Antibody variants against a bacterial CSD domain-containing protein

Target, a bacterial CSD domain-containing protein: MATQSGTVKWFNAERGFGFVVPDDDGADLLVERVDLLEQRDDRLLRQGRRVDFEVVVGAKGPQARRVRRPVDSLDGECFG

Starting Fv, with heavy (HC) and light (LC) chains each numbered sequentially: VH: QVQLQQSGPRLVRPSQTLSLTCAISGDSISKLLQAWSWIRQSPSRGLEWLGRTSFLLGGFNDYAVSVKSRITVNPDTSRNQFTLQLNSVTPEDTALYYCARSTFVRPEDDFDYWGQGTLVTVSS VL: QSALTQPASVSGSPGQSITISCTGTSSDGGNLKWVTWYQQHPDKAPKVLLYYVSKRPSGVSSRFSGSKSGNTASLTISGLQAEDQADYHCSSVSDNNLEVFGGGTKLTVL

Every structure and binding effect described here was predicted by computation rather than measured.

1. The first round, HC Phe104Glu + LC Trp34Leu + LC Asp95Ser + LC Asn97Glu, was predicted to be severely damaging. In the starting design, HC Phe104 in CDR-H3 lay against target Trp10 and Phe19, while LC Trp34 in CDR-L1 covered target Thr7, Val8, Lys9, Val21 and Gln47. The variant could not be placed reliably, but removing both aromatics plausibly cost much of the buried surface.

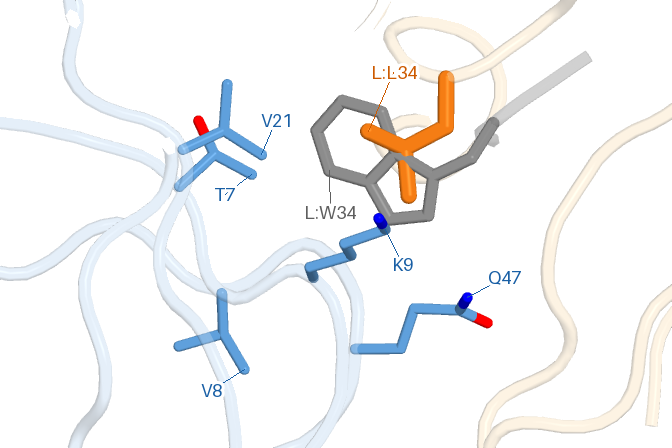
LC Trp34Leu beside target Thr7, Val8, Lys9, Val21 and Gln47, with the old side chain gray, the new one orange and target residues blue. The close-ups each come from a single predicted structure, whose polar contacts are dashed; a bond that most other predictions lack is treated as absent in the text.

2. HC Pro107Tyr + LC Asn97Gly brought a large predicted gain and became the parent sequence. Neither residue at HC 107 engaged the target consistently. In CDR-L3, glycine gave up most of the asparagine's contact with target Trp10, while the LC Ser94 backbone gained a hydrogen bond to target Gln47. Glycine may have let the loop settle, though the swaps were not tested separately.

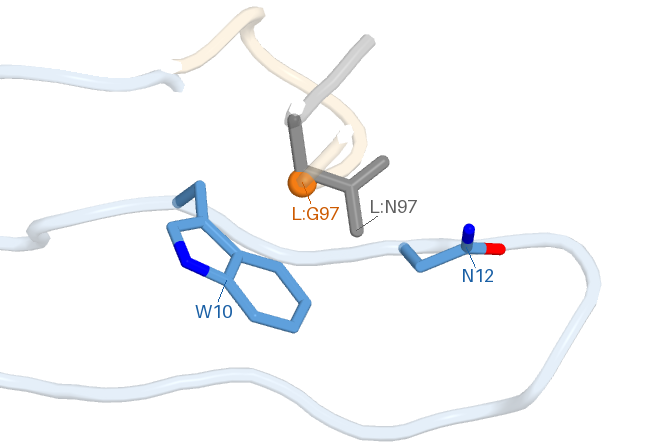
LC Asn97Gly near target Trp10 and Asn12.

3. HC Leu56Trp + LC Lys33Ala + LC Trp34Tyr + LC Ser94His ranked lower than the parent sequence. Tyrosine reached only Lys9 and Val21 of the target patch the indole had covered, alanine lost target Thr7 and Gly48, and LC 94 lost its bond to target Gln47. In CDR-H2, the new tryptophan traded target Phe17 for Phe19 and Leu30.

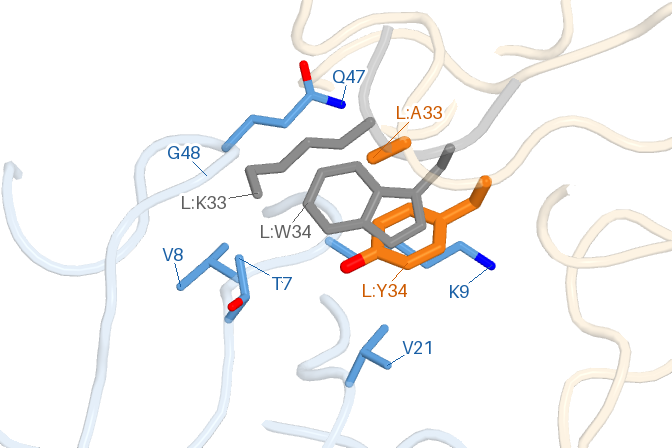
LC Trp34Tyr and LC Lys33Ala with target Thr7, Lys9, Val21 and Gly48.

4. With HC Arg106Lys + LC Trp34Arg + LC Tyr52Phe + LC Asp95Glu, predicted affinity decreased sharply. LC Arg34 formed a salt bridge with target Asp28 but put positive charge beside target Lys9. Without its hydroxyl, LC 52 in CDR-L2 no longer hydrogen-bonded to either residue, and HC Lys106 lost the arginine's hold on target Asp25 and Gly26.

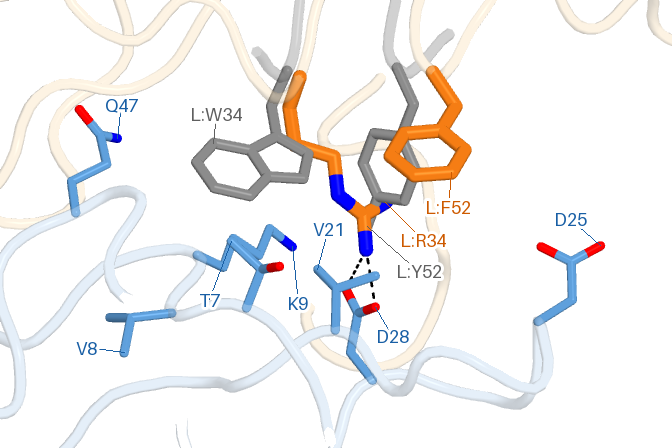
LC Trp34Arg and LC Tyr52Phe around target Lys9, Val21 and Asp28.

5. LC Gly30Leu + LC Trp34Val was predicted to impair binding. LC Gly30 had only grazed target Gln47, and leucine found no lasting contact. Valine retained just target Lys9, suggesting that a small hydrophobic side chain could not replace the broad indole.

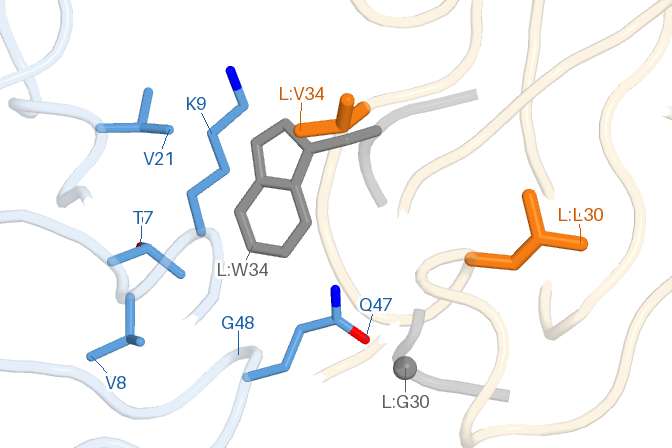
LC Trp34Val and LC Gly30Leu facing target Lys9, Val21 and Gln47.

6. HC Leu33Asp + HC Leu56Ile + HC Leu57Lys + LC Gly97Arg ranked far lower and yielded no dependable model of the complex. In the parent sequence, HC Leu56 and Leu57 both rested on target Phe17, with Leu57 also reaching target Glu32 and Lys60. Charge beside that ring may have been costly, but no single swap could be blamed.

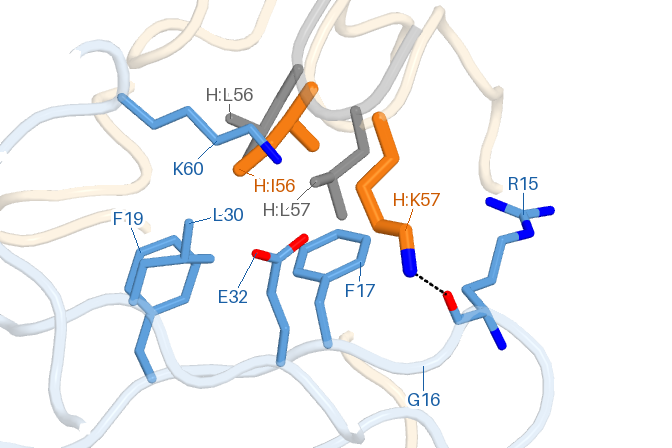
HC Leu57Lys and HC Leu56Ile by target Phe17, Glu32 and Lys60.

7. HC Arg106Lys + LC Gly97Arg gave a large predicted loss. The lysine disengaged from the target, while LC Arg97 pressed against target Trp10 and Asn12, close to the like charge of target Arg15. Backbone hydrogen bonds from LC Ser94, Asp95 and Asn96 to target Gln47, Phe11 and Asn12 all disappeared, as though the bulky side chain had unseated CDR-L3.

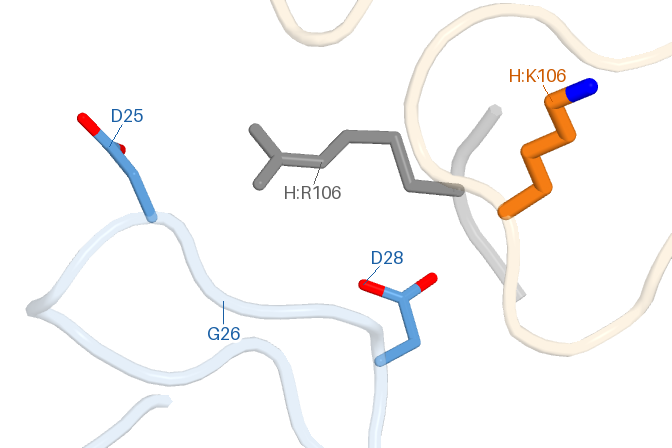
HC Arg106Lys alongside target Asp25, Gly26 and Asp28.

8. HC Arg106Tyr + LC Asn31His was predicted to be tolerated, leaving the parent sequence in place. Tyrosine leaned on target Ala27, replacing the arginine's contacts with target Asp25 and Gly26, so those appeared dispensable. LC 31 only brushed target Gln47 with either side chain.

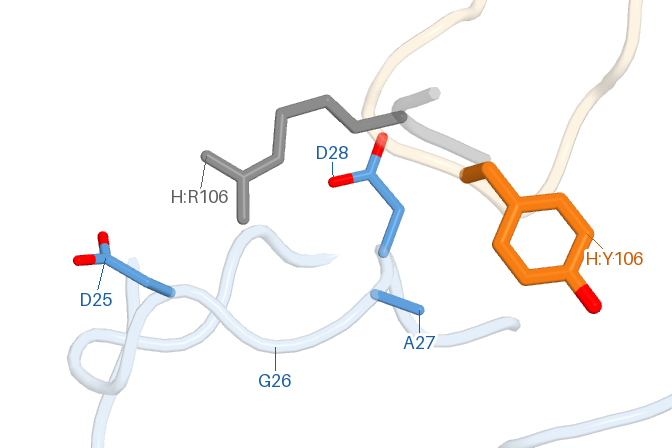
HC Arg106Tyr at the target loop from Asp25 to Asp28.

9. HC Leu33Tyr + HC Leu56Val left predicted affinity about unchanged and was not kept. Valine preserved the contact with target Phe17. In CDR-H1, where leucine had skimmed target Lys60, tyrosine lay against target Phe19, Leu30 and Lys60 and hydrogen-bonded to that lysine's backbone. Why the added contacts brought no advantage was unclear.

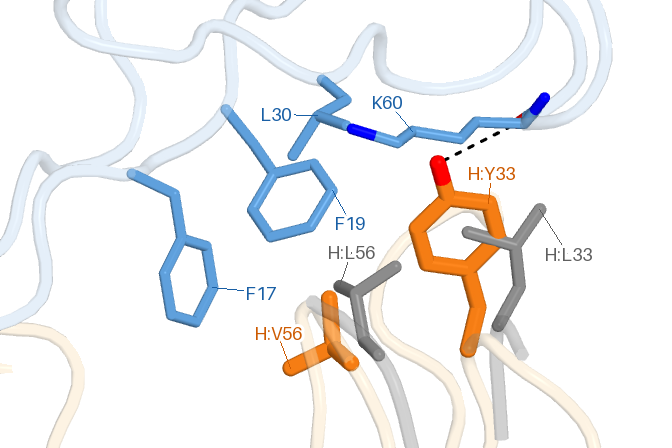
HC Leu33Tyr and HC Leu56Val with target Phe17, Phe19, Leu30 and Lys60.

10. LC Trp34Glu + LC Ser94Lys was predicted to be highly damaging. Glutamate exchanged the indole's broad packing for a salt bridge to target Lys9, and LC Tyr52 lost its hydrogen bonds to target Lys9 and Asp28. The bond from LC 94 to target Gln47 also went. A complementary charge apparently could not cover these losses.

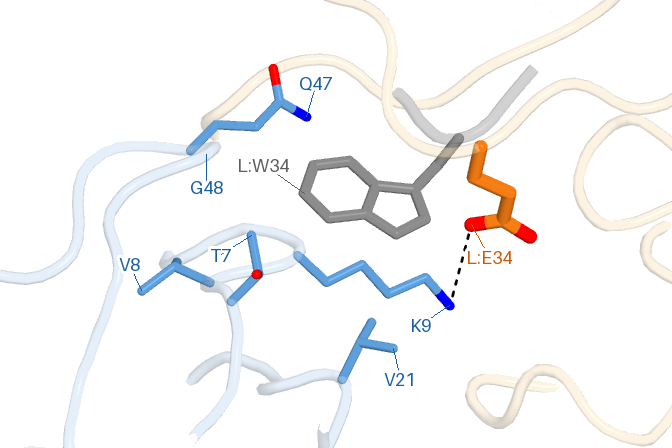
LC Trp34Glu opposite target Thr7, Val8, Lys9 and Val21.

11. HC Leu56Val + HC Arg106Asn + LC Asn31Leu + LC Gly97Phe ranked far below the parent sequence, with no trustworthy pose to inspect. The valine, and other residues at HC 106 and LC 31, had been tolerated earlier. Suspicion therefore fell mainly on the phenylalanine, which may have crowded CDR-L3 near target Trp10.

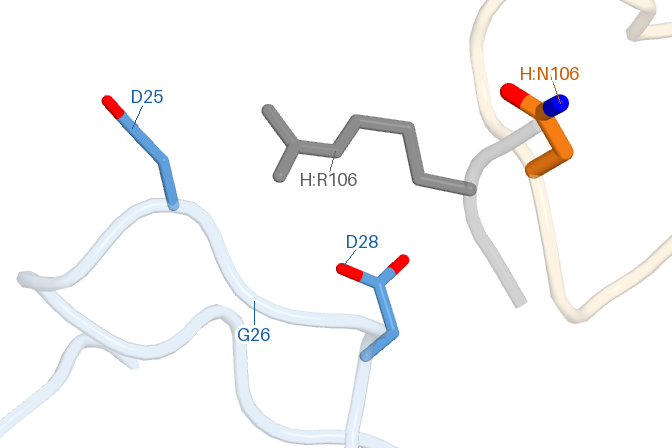
HC Arg106Asn, superimposed on the parent sequence's pose, near target Asp25, Gly26 and Asp28.

12. HC Asn61Ile + HC Phe104Leu + LC Asn31His + LC Ser94Asp ranked about level and was not carried forward. HC 61 and LC 94 kept their hydrogen bonds to target Arg15 and Gln47, respectively, which used the binder's backbone. HC Leu104 held target Phe19 but lost target Trp10, while HC Leu57 picked up target Leu30. An aliphatic side chain at HC 104 seemed adequate in this combination.

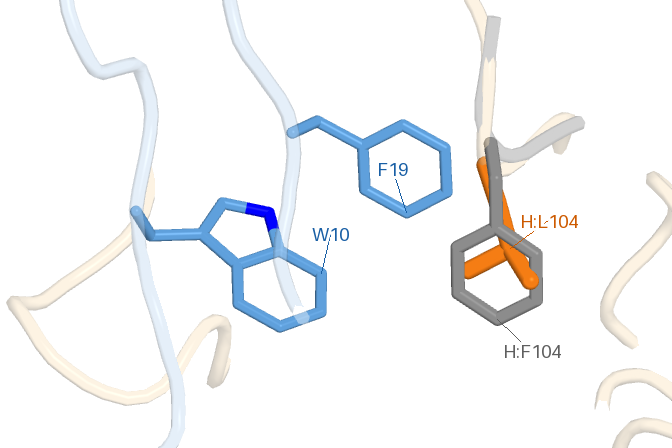
HC Phe104Leu beside target Trp10 and Phe19.

13. Predicted affinity decreased with LC Trp34Phe + LC Val93Leu. Phenylalanine preserved most of the indole's footprint but missed target Thr7. In CDR-L3, leucine shifted from target Trp10 to Lys9 while keeping the backbone bond to target Gln47. Either change in packing could have been responsible.

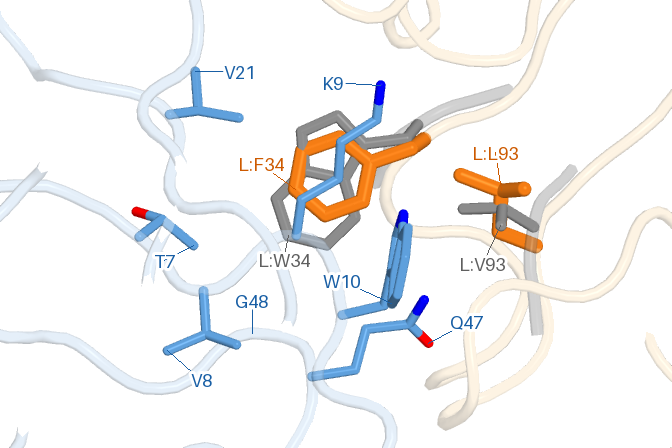
LC Trp34Phe and LC Val93Leu among target Thr7, Lys9, Trp10 and Gln47.

14. HC Leu56Phe + HC Asn61Phe + HC Arg106Glu + LC Asp95Thr produced a predicted loss. HC Phe56 extended beyond target Phe17 to Phe19 and Leu30, and HC Glu108 gained bonds to target Lys9 and Trp10, but HC Phe104 came off that tryptophan. HC Glu106 made a backbone bond to target Asp28, yet its charge may have suited that acidic loop poorly. These mixed changes did not settle the cause.

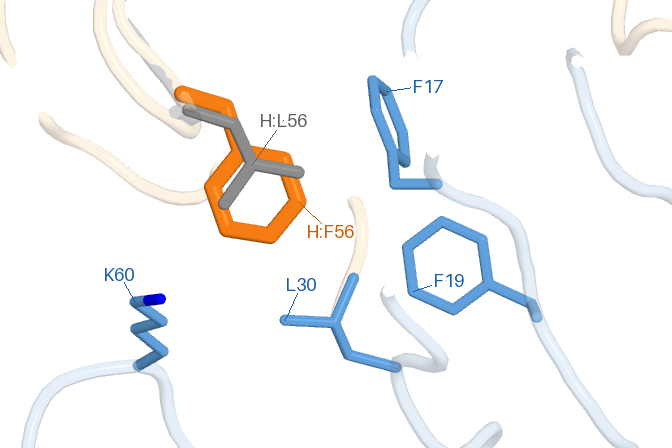
HC Leu56Phe with target Phe17, Phe19, Leu30 and Lys60.

15. HC Tyr107Pro + LC Ser94Thr was predicted to be advantageous and became the parent sequence. Threonine kept the backbone bond to target Gln47, which LC Lys33 now also touched. The restored proline only grazed target Asp28, but HC Val105 gained a backbone-to-backbone bond there, perhaps reflecting a stiffer CDR-H3. That HC Tyr107 could be dropped pointed to LC Gly97 as the likelier contributor in round 2.

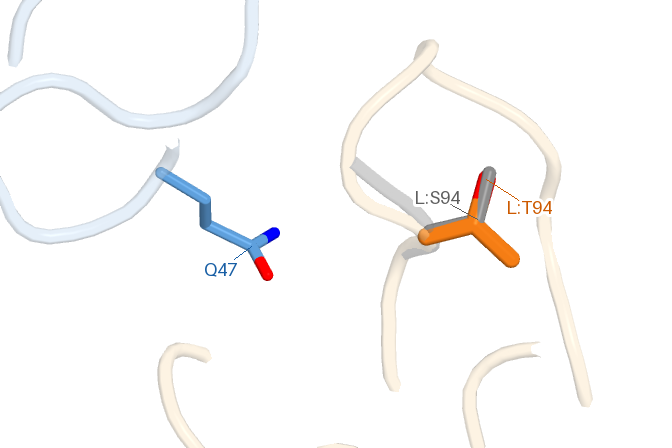
LC Ser94Thr next to target Gln47.

16. HC Leu57Phe + HC Thr103Asn + HC Asp112Ala + LC Pro57Leu was predicted to improve binding, and all four swaps were kept. HC Phe57 retained target Phe17, Glu32 and Lys60 from around the leucine's site and added target Leu30, a plausible fit for a larger ring on a hydrophobic surface. The other swapped residues made no persistent target contact, but the HC Phe104 backbone gained a hydrogen bond to target Lys9, so indirect effects remained possible.

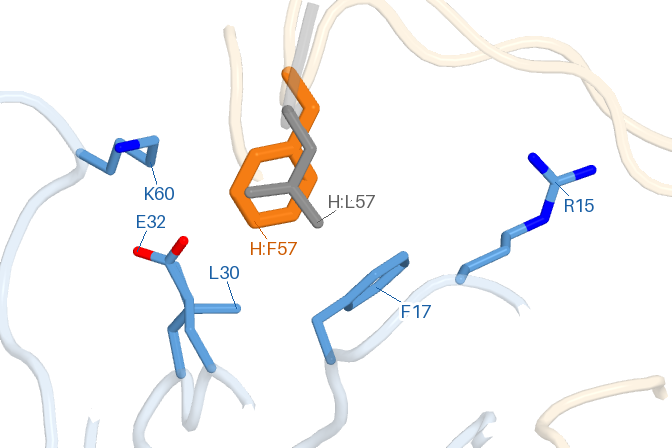
HC Leu57Phe amid target Phe17, Leu30, Glu32 and Lys60.

The round 16 design ranked highest overall, far above the start, from which it differed by HC Leu57Phe + HC Thr103Asn + HC Asp112Ala + LC Pro57Leu + LC Ser94Thr + LC Asn97Gly.

Final sequence: VH: QVQLQQSGPRLVRPSQTLSLTCAISGDSISKLLQAWSWIRQSPSRGLEWLGRTSFLFGGFNDYAVSVKSRITVNPDTSRNQFTLQLNSVTPEDTALYYCARSNFVRPEDDFAYWGQGTLVTVSS VL: QSALTQPASVSGSPGQSITISCTGTSSDGGNLKWVTWYQQHPDKAPKVLLYYVSKRLSGVSSRFSGSKSGNTASLTISGLQAEDQADYHCSSVTDNGLEVFGGGTKLTVL

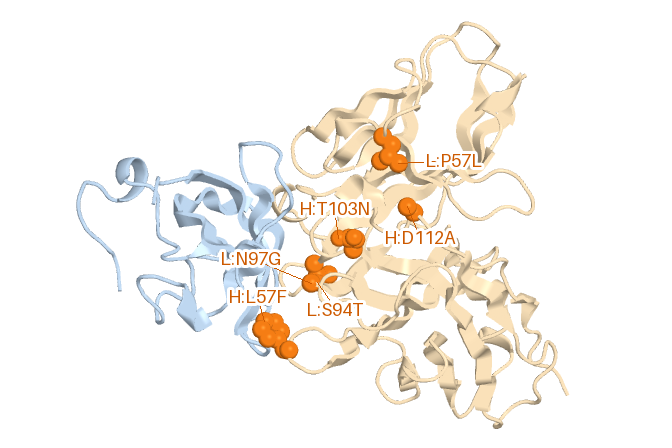
The final complex, with the target pale blue, the binder pale orange and side chains that differ from the start as orange spheres.

The predictions favored hydrophobic cover for the target's exposed aromatics: HC Leu56, Phe57 and Phe60 around target Phe17, HC Phe104 and Val105 on target Phe19, and HC Phe104 and LC Val93 on target Trp10. They also favored tryptophan at LC 34, spanning the target from Thr7 and Lys9 to Val21 and Gln47. Every variant that replaced it ranked lower, although each carried other swaps.

On the polar side, the favored design used LC Tyr52 to hydrogen-bond with target Lys9 and Asp28, and paired HC Asp62 with target Arg15 and LC Lys55 with target Asp25. Its CDR-L3 backbone, from LC 93 to 96, bonded to target Gln47, Phe11 and Asn12, with glycine preferred at LC 97. HC 33, 56, 61 and 106 and LC 31 allowed some variation. The predictions argued against shrinking or charging LC 34, against bulk at LC 97 and, less certainly, against charge at HC 57 or 104. New salt bridges were not predicted to rescue variants that had given up aromatic packing.